Designing a nanobody against ribosomal protein bL21

The target is large ribosomal subunit protein bL21 from Chloroflexota: MNSFAIVQTGGKQYRVHEGDTIRVESIEGDEGDTVTLKSVKLVSLNGETSVGTPEVEGAEVQAEVVNKGKGKKIVVFKYKAKTRYRRKNGHRQNFTDLRITDISLGESPN

The starting nanobody, numbered sequentially rather than by an antibody scheme: QVQLVESGGGPVEAGGSLRLSCAASGRTDSIKFMAWFRQAPGKEREFLSVLFWGIDFTSIADSVKGRFTMSRDPAKITVYLQMNGLKPEDTAVYYCAAGTGKLRISRNLEDQFDDWGQGTQVTVSS

Every structure and effect here comes from comparing computed models, not from measurement.

Do the replacements F52W and L103R impair binding to the target? Yes, predicted binding is severely impaired. The binder's F52, in CDR2, rests against target L105 and G106, while its L103, in CDR3, pairs backbones with target L105. The variant has no reliable placement. Extra bulk or charge may disturb this pairing, but the blame cannot be divided.

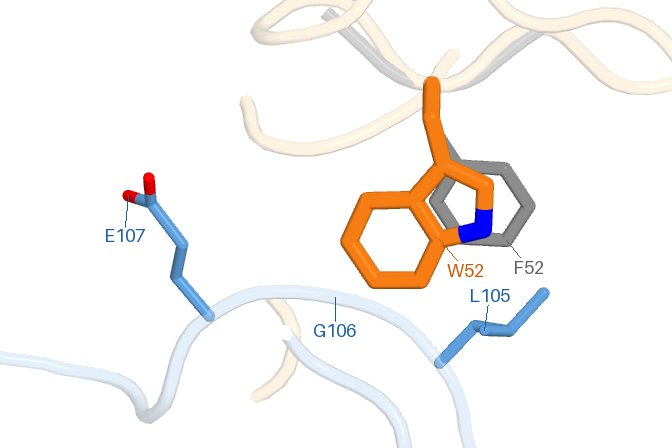
F52W laid onto the earlier pose near target L105, G106 and E107, with the old side chain gray, the new orange and target residues blue. Only one of the repeated predictions is pictured each time, with dashes for its possible hydrogen bonds; the discussion ignores those that don't recur across predictions.

Would the F52Y and F57D variant bind less well than the starting design? Yes, far less well, by prediction. The binder's F57, also in CDR2, spreads over target L45, E48, T49, S50 and L105, and again the variant finds no convincing pose. Aspartate probably suits neither the leucines nor the acidic E48, though the tyrosine may contribute.

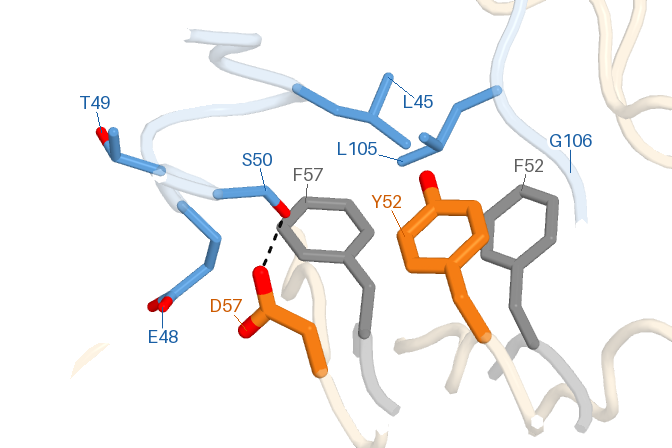
F57D and F52Y with target L45, E48, S50 and L105.

How would you characterise the effect of G101D with S106A? Neutral: modelled binding is about the same, so the starting design stays. In CDR3, the new aspartate meets target P109, while alanine keeps the contact with target E18 but loses serine's hydrogen bond to the target's I103 backbone. That bond seems dispensable or compensated.

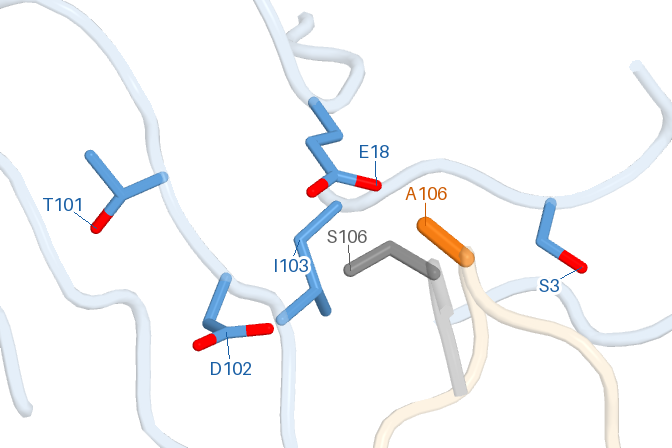
S106A with target E18, D102 and I103.

Is K32Y with K102Y harmful or helpful? Very harmful, the prediction says. The binder's K32, in CDR1, forms a salt bridge with target E107, and its K102, in CDR3, hydrogen-bonds to the target backbone at G58 and G106. With two tyrosines, no dependable complex emerges. Removing two positive charges beside an acidic surface is a plausible cause.

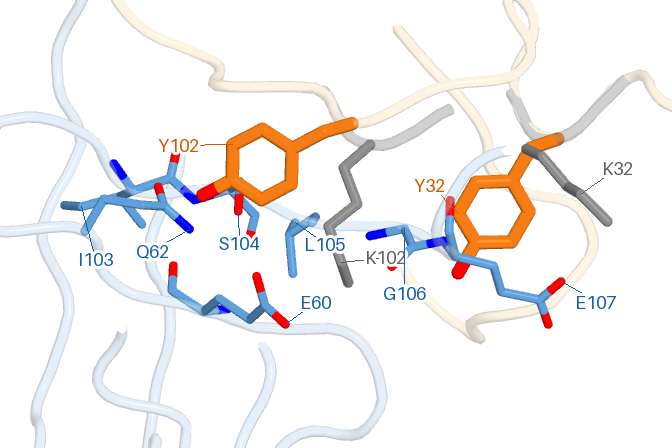
K102Y and K32Y laid onto the earlier pose near target E60, G106 and E107.

Should the G54P and F57I variant bind worse than the best design so far? Yes, it is expected to. In CDR2, proline reaches target E57, but isoleucine retains only target S50 and L105 from the patch that phenylalanine covers. A broad ring may matter here, although proline could also distort the loop.

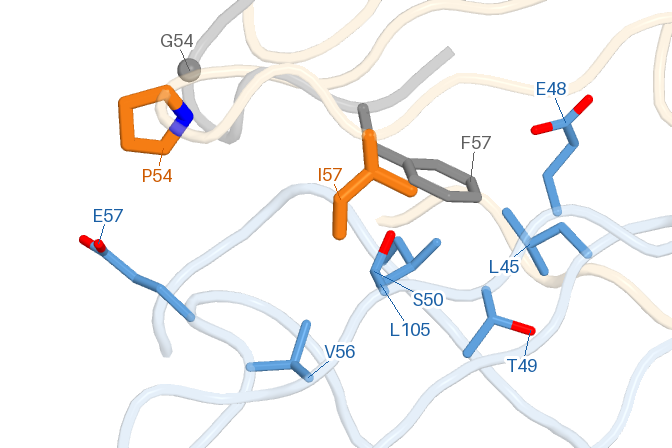
F57I and G54P with target L45, S50, E57 and L105.

Do F57N and R107H impair binding? Yes, in the model they do. Asparagine holds no lasting contact with the target. In CDR3, histidine gives up arginine's salt bridges to target E18 and D102 and only grazes the surface. The lost packing, the lost charge pairing or both could be responsible.

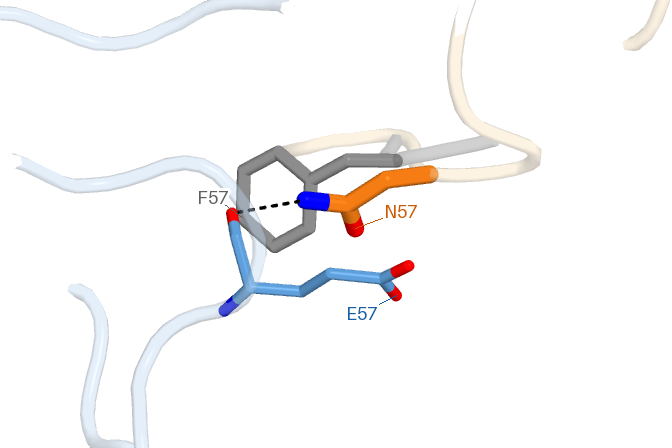
F57N near target E57, with the old binder laid onto the new pose.

Would the F52I and T100Y variant bind less well? No, it is predicted to bind better, and it becomes the best design so far. Isoleucine keeps the contact with target L105 but loses G106, while the tyrosine in CDR3 merely brushes target P109, as threonine does. These contacts do not explain the gain.

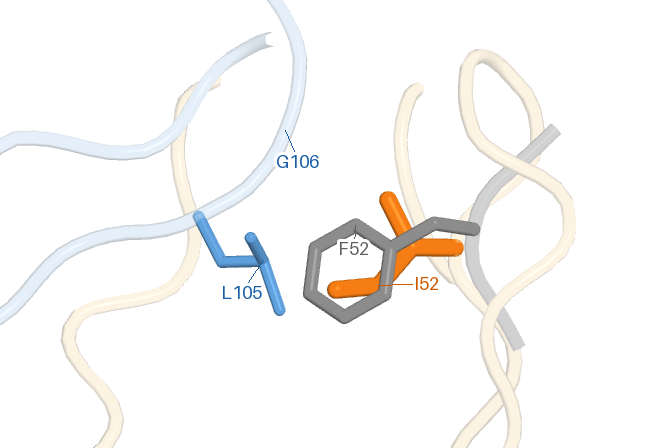
F52I with target L105 and G106.

What is the effect of F57A with T58Y? Strongly unfavourable: computed binding suffers greatly. Alanine leaves the patch around target L45 and L105 without its ring, and the neighbouring tyrosine only skims target S50. Every round that replaces the binder's F57 has fared worse, which implicates that ring, though each includes a second replacement.

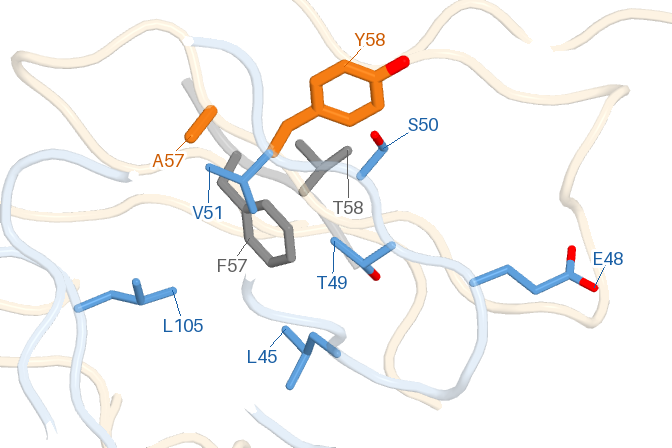
F57A and T58Y with target L45, E48, S50 and L105.

Is K102R harmful or helpful? Neither, according to the model, and lysine stays. Arginine adds a salt bridge to target E60 and hydrogen bonds to target S104, but elsewhere the binder's K32 loses its salt bridge to target E107. The gains and losses may cancel.

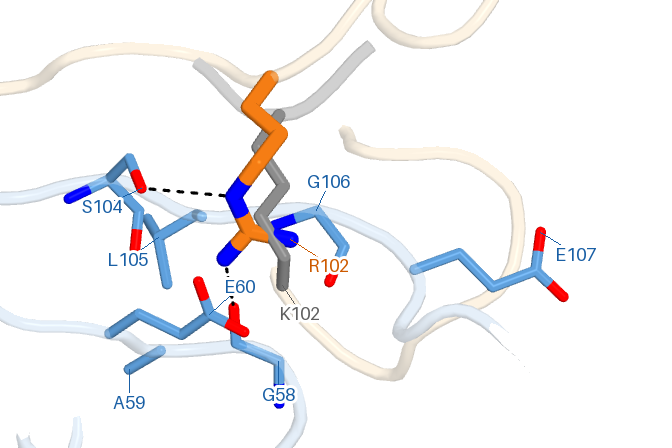
K102R with target G58, E60, S104 and E107.

Should we expect G54K with I105F to bind worse? No, it is predicted to bind better, and both replacements are carried forward. Where glycine hardly reaches the target, lysine forms salt bridges with target E57 and E107. In CDR3, phenylalanine keeps isoleucine's contacts with target S3, L45 and I103 and adds V43 and L105. Opposite charges and wider hydrophobic contact both make sense, but this round cannot separate them.

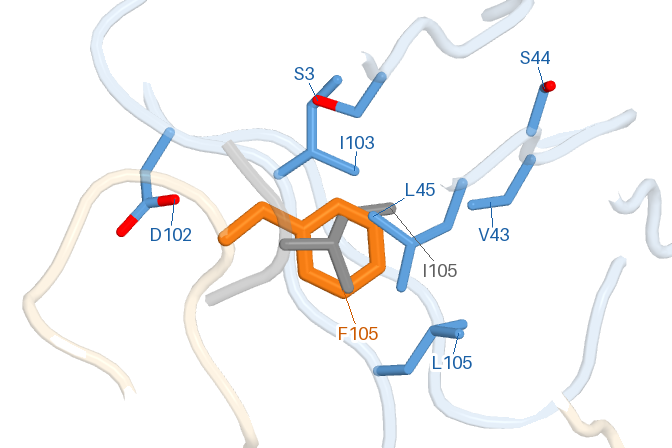
I105F with target S3, V43, L45, I103 and L105.

Does F105H impair binding? Yes, predicted binding is impaired. Histidine preserves the backbone hydrogen bonds to target D102 and I103 and reaches target M1, but loses target V43, L45 and L105. A polar ring is probably a poor partner for these hydrophobic strand residues.

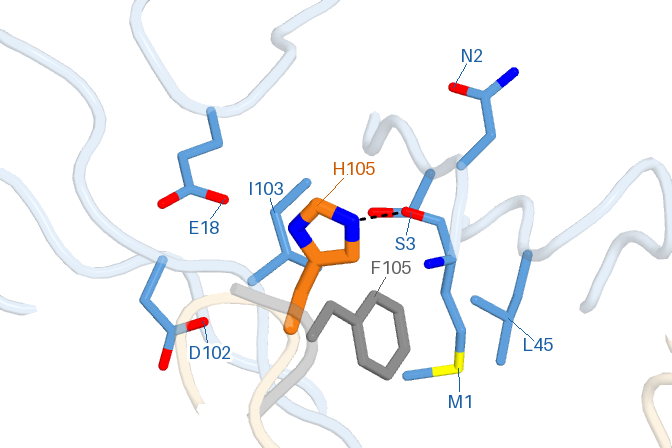
F105H with target M1, S3, L45 and I103.

Would the S30Y and F105A variant bind less well than the best design so far? No, about as well in the model, and it is not kept. Alanine retains the backbone bonds but packs against only target I103, while the tyrosine in CDR1 settles against target N110, which serine scarcely reaches. Either tyrosine compensates, or histidine's trouble lies more in polarity than in lost packing.

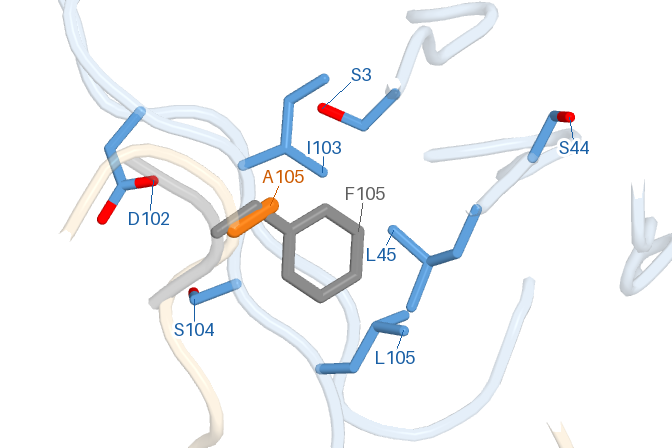
F105A with target S3, L45, I103 and L105.

How would you describe the effect of K102R with F105L? Neutral: computed binding hardly moves, and neither is adopted. Arginine maintains lysine's salt bridge to target E60. Leucine loses target V43 but keeps phenylalanine's other contacts, suggesting that this position need not be aromatic.

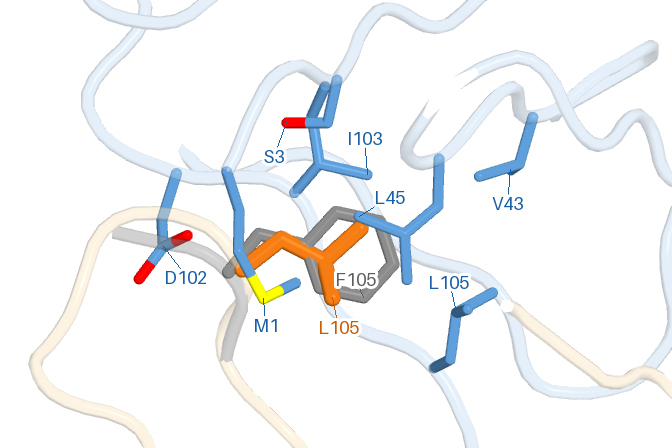
F105L with target V43, L45, I103 and L105.

Is K54G with F105L harmful or helpful? Harmful, by prediction. Leucine makes the same contacts as in the previous round, but glycine forfeits the salt bridges to target E57 and E107, and the binder's K32 also lets go of E107. Since leucine was tolerated before, the missing lysine is the likelier cause.

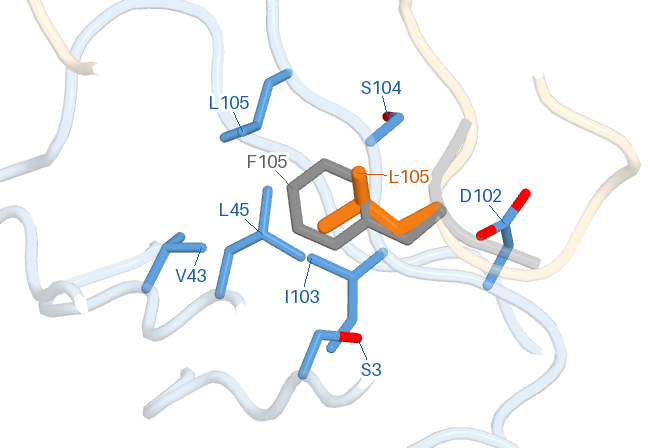
F105L with target S3, L45, D102 and I103.

Should K102R alone, on the present design, make binding worse? Yes, the model now says so. Arginine keeps the salt bridge to target E60, while the binder's D29 and K32 lose hydrogen bonds to target N110. Lysine already reaches E60 in this design, so arginine may have little to add. Its neutral showing alongside F105L hints that leucine offsets the cost.

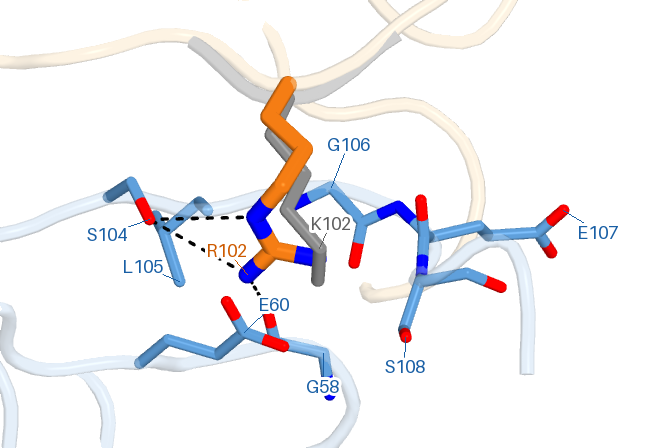
K102R with target G58, E60, S104 and E107.

Does I52F, which restores the original residue, impair binding? No, it improves predicted binding and is kept. Both side chains touch target L105, but with phenylalanine the binder's I55 also meets that leucine and its G101 pairs backbones with target E107, although its K32 and K54 lose their salt bridges to E107. The ring may seat the loops better. The earlier gain from F52I with T100Y may therefore belong to the tyrosine, or the preference at 52 may depend on its neighbours.

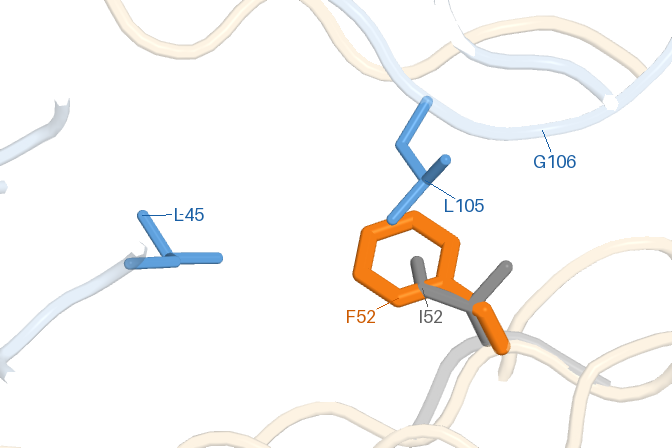
I52F with target L45, L105 and G106.

Would the Y100L variant bind less well than the best design so far? No, it is expected to bind about as well, and tyrosine stays. Both residues make only glancing contact near target E107 and P109, so the ring and its hydroxyl appear unnecessary.

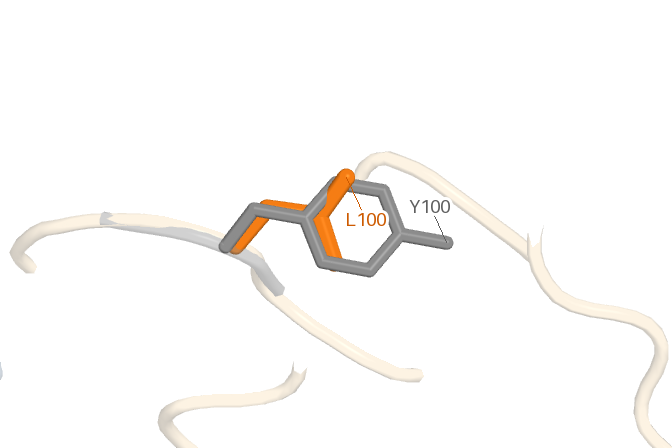
Y100L, with no target residue close enough to be drawn.

The best design overall carries G54K, T100Y and I105F, has a confidently modelled interface, and is predicted to bind far better than the start: QVQLVESGGGPVEAGGSLRLSCAASGRTDSIKFMAWFRQAPGKEREFLSVLFWKIDFTSIADSVKGRFTMSRDPAKITVYLQMNGLKPEDTAVYYCAAGYGKLRFSRNLEDQFDDWGQGTQVTVSS

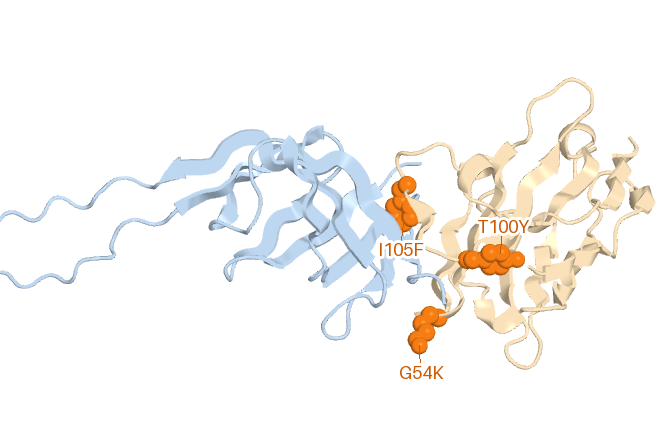
The final complex, with the target pale blue, the binder pale orange and side chains that differ from the start as orange spheres.

What, then, does this target want from a binder? The predictions favour a CDR3 whose backbone at 101, 103 and 105 pairs with target E107, L105 and I103, with hydrophobic side chains covering the patch around target L45 and L105. That means phenylalanine at binder positions 52 and 57, and a nonpolar residue such as phenylalanine or leucine at 105. Around this core they favour lysines at binder positions 54 and 102, and perhaps 32, facing the acidic target residues E57, E60 and E107. Binder position 100 accepts tyrosine or leucine.

They argue against histidine at binder position 105, and arginine at 102 is at best no improvement. They also discourage small or polar residues at 57, stripping away the lysines, and combining tryptophan at 52 with arginine at 103, though these warnings rest on replacements made in pairs.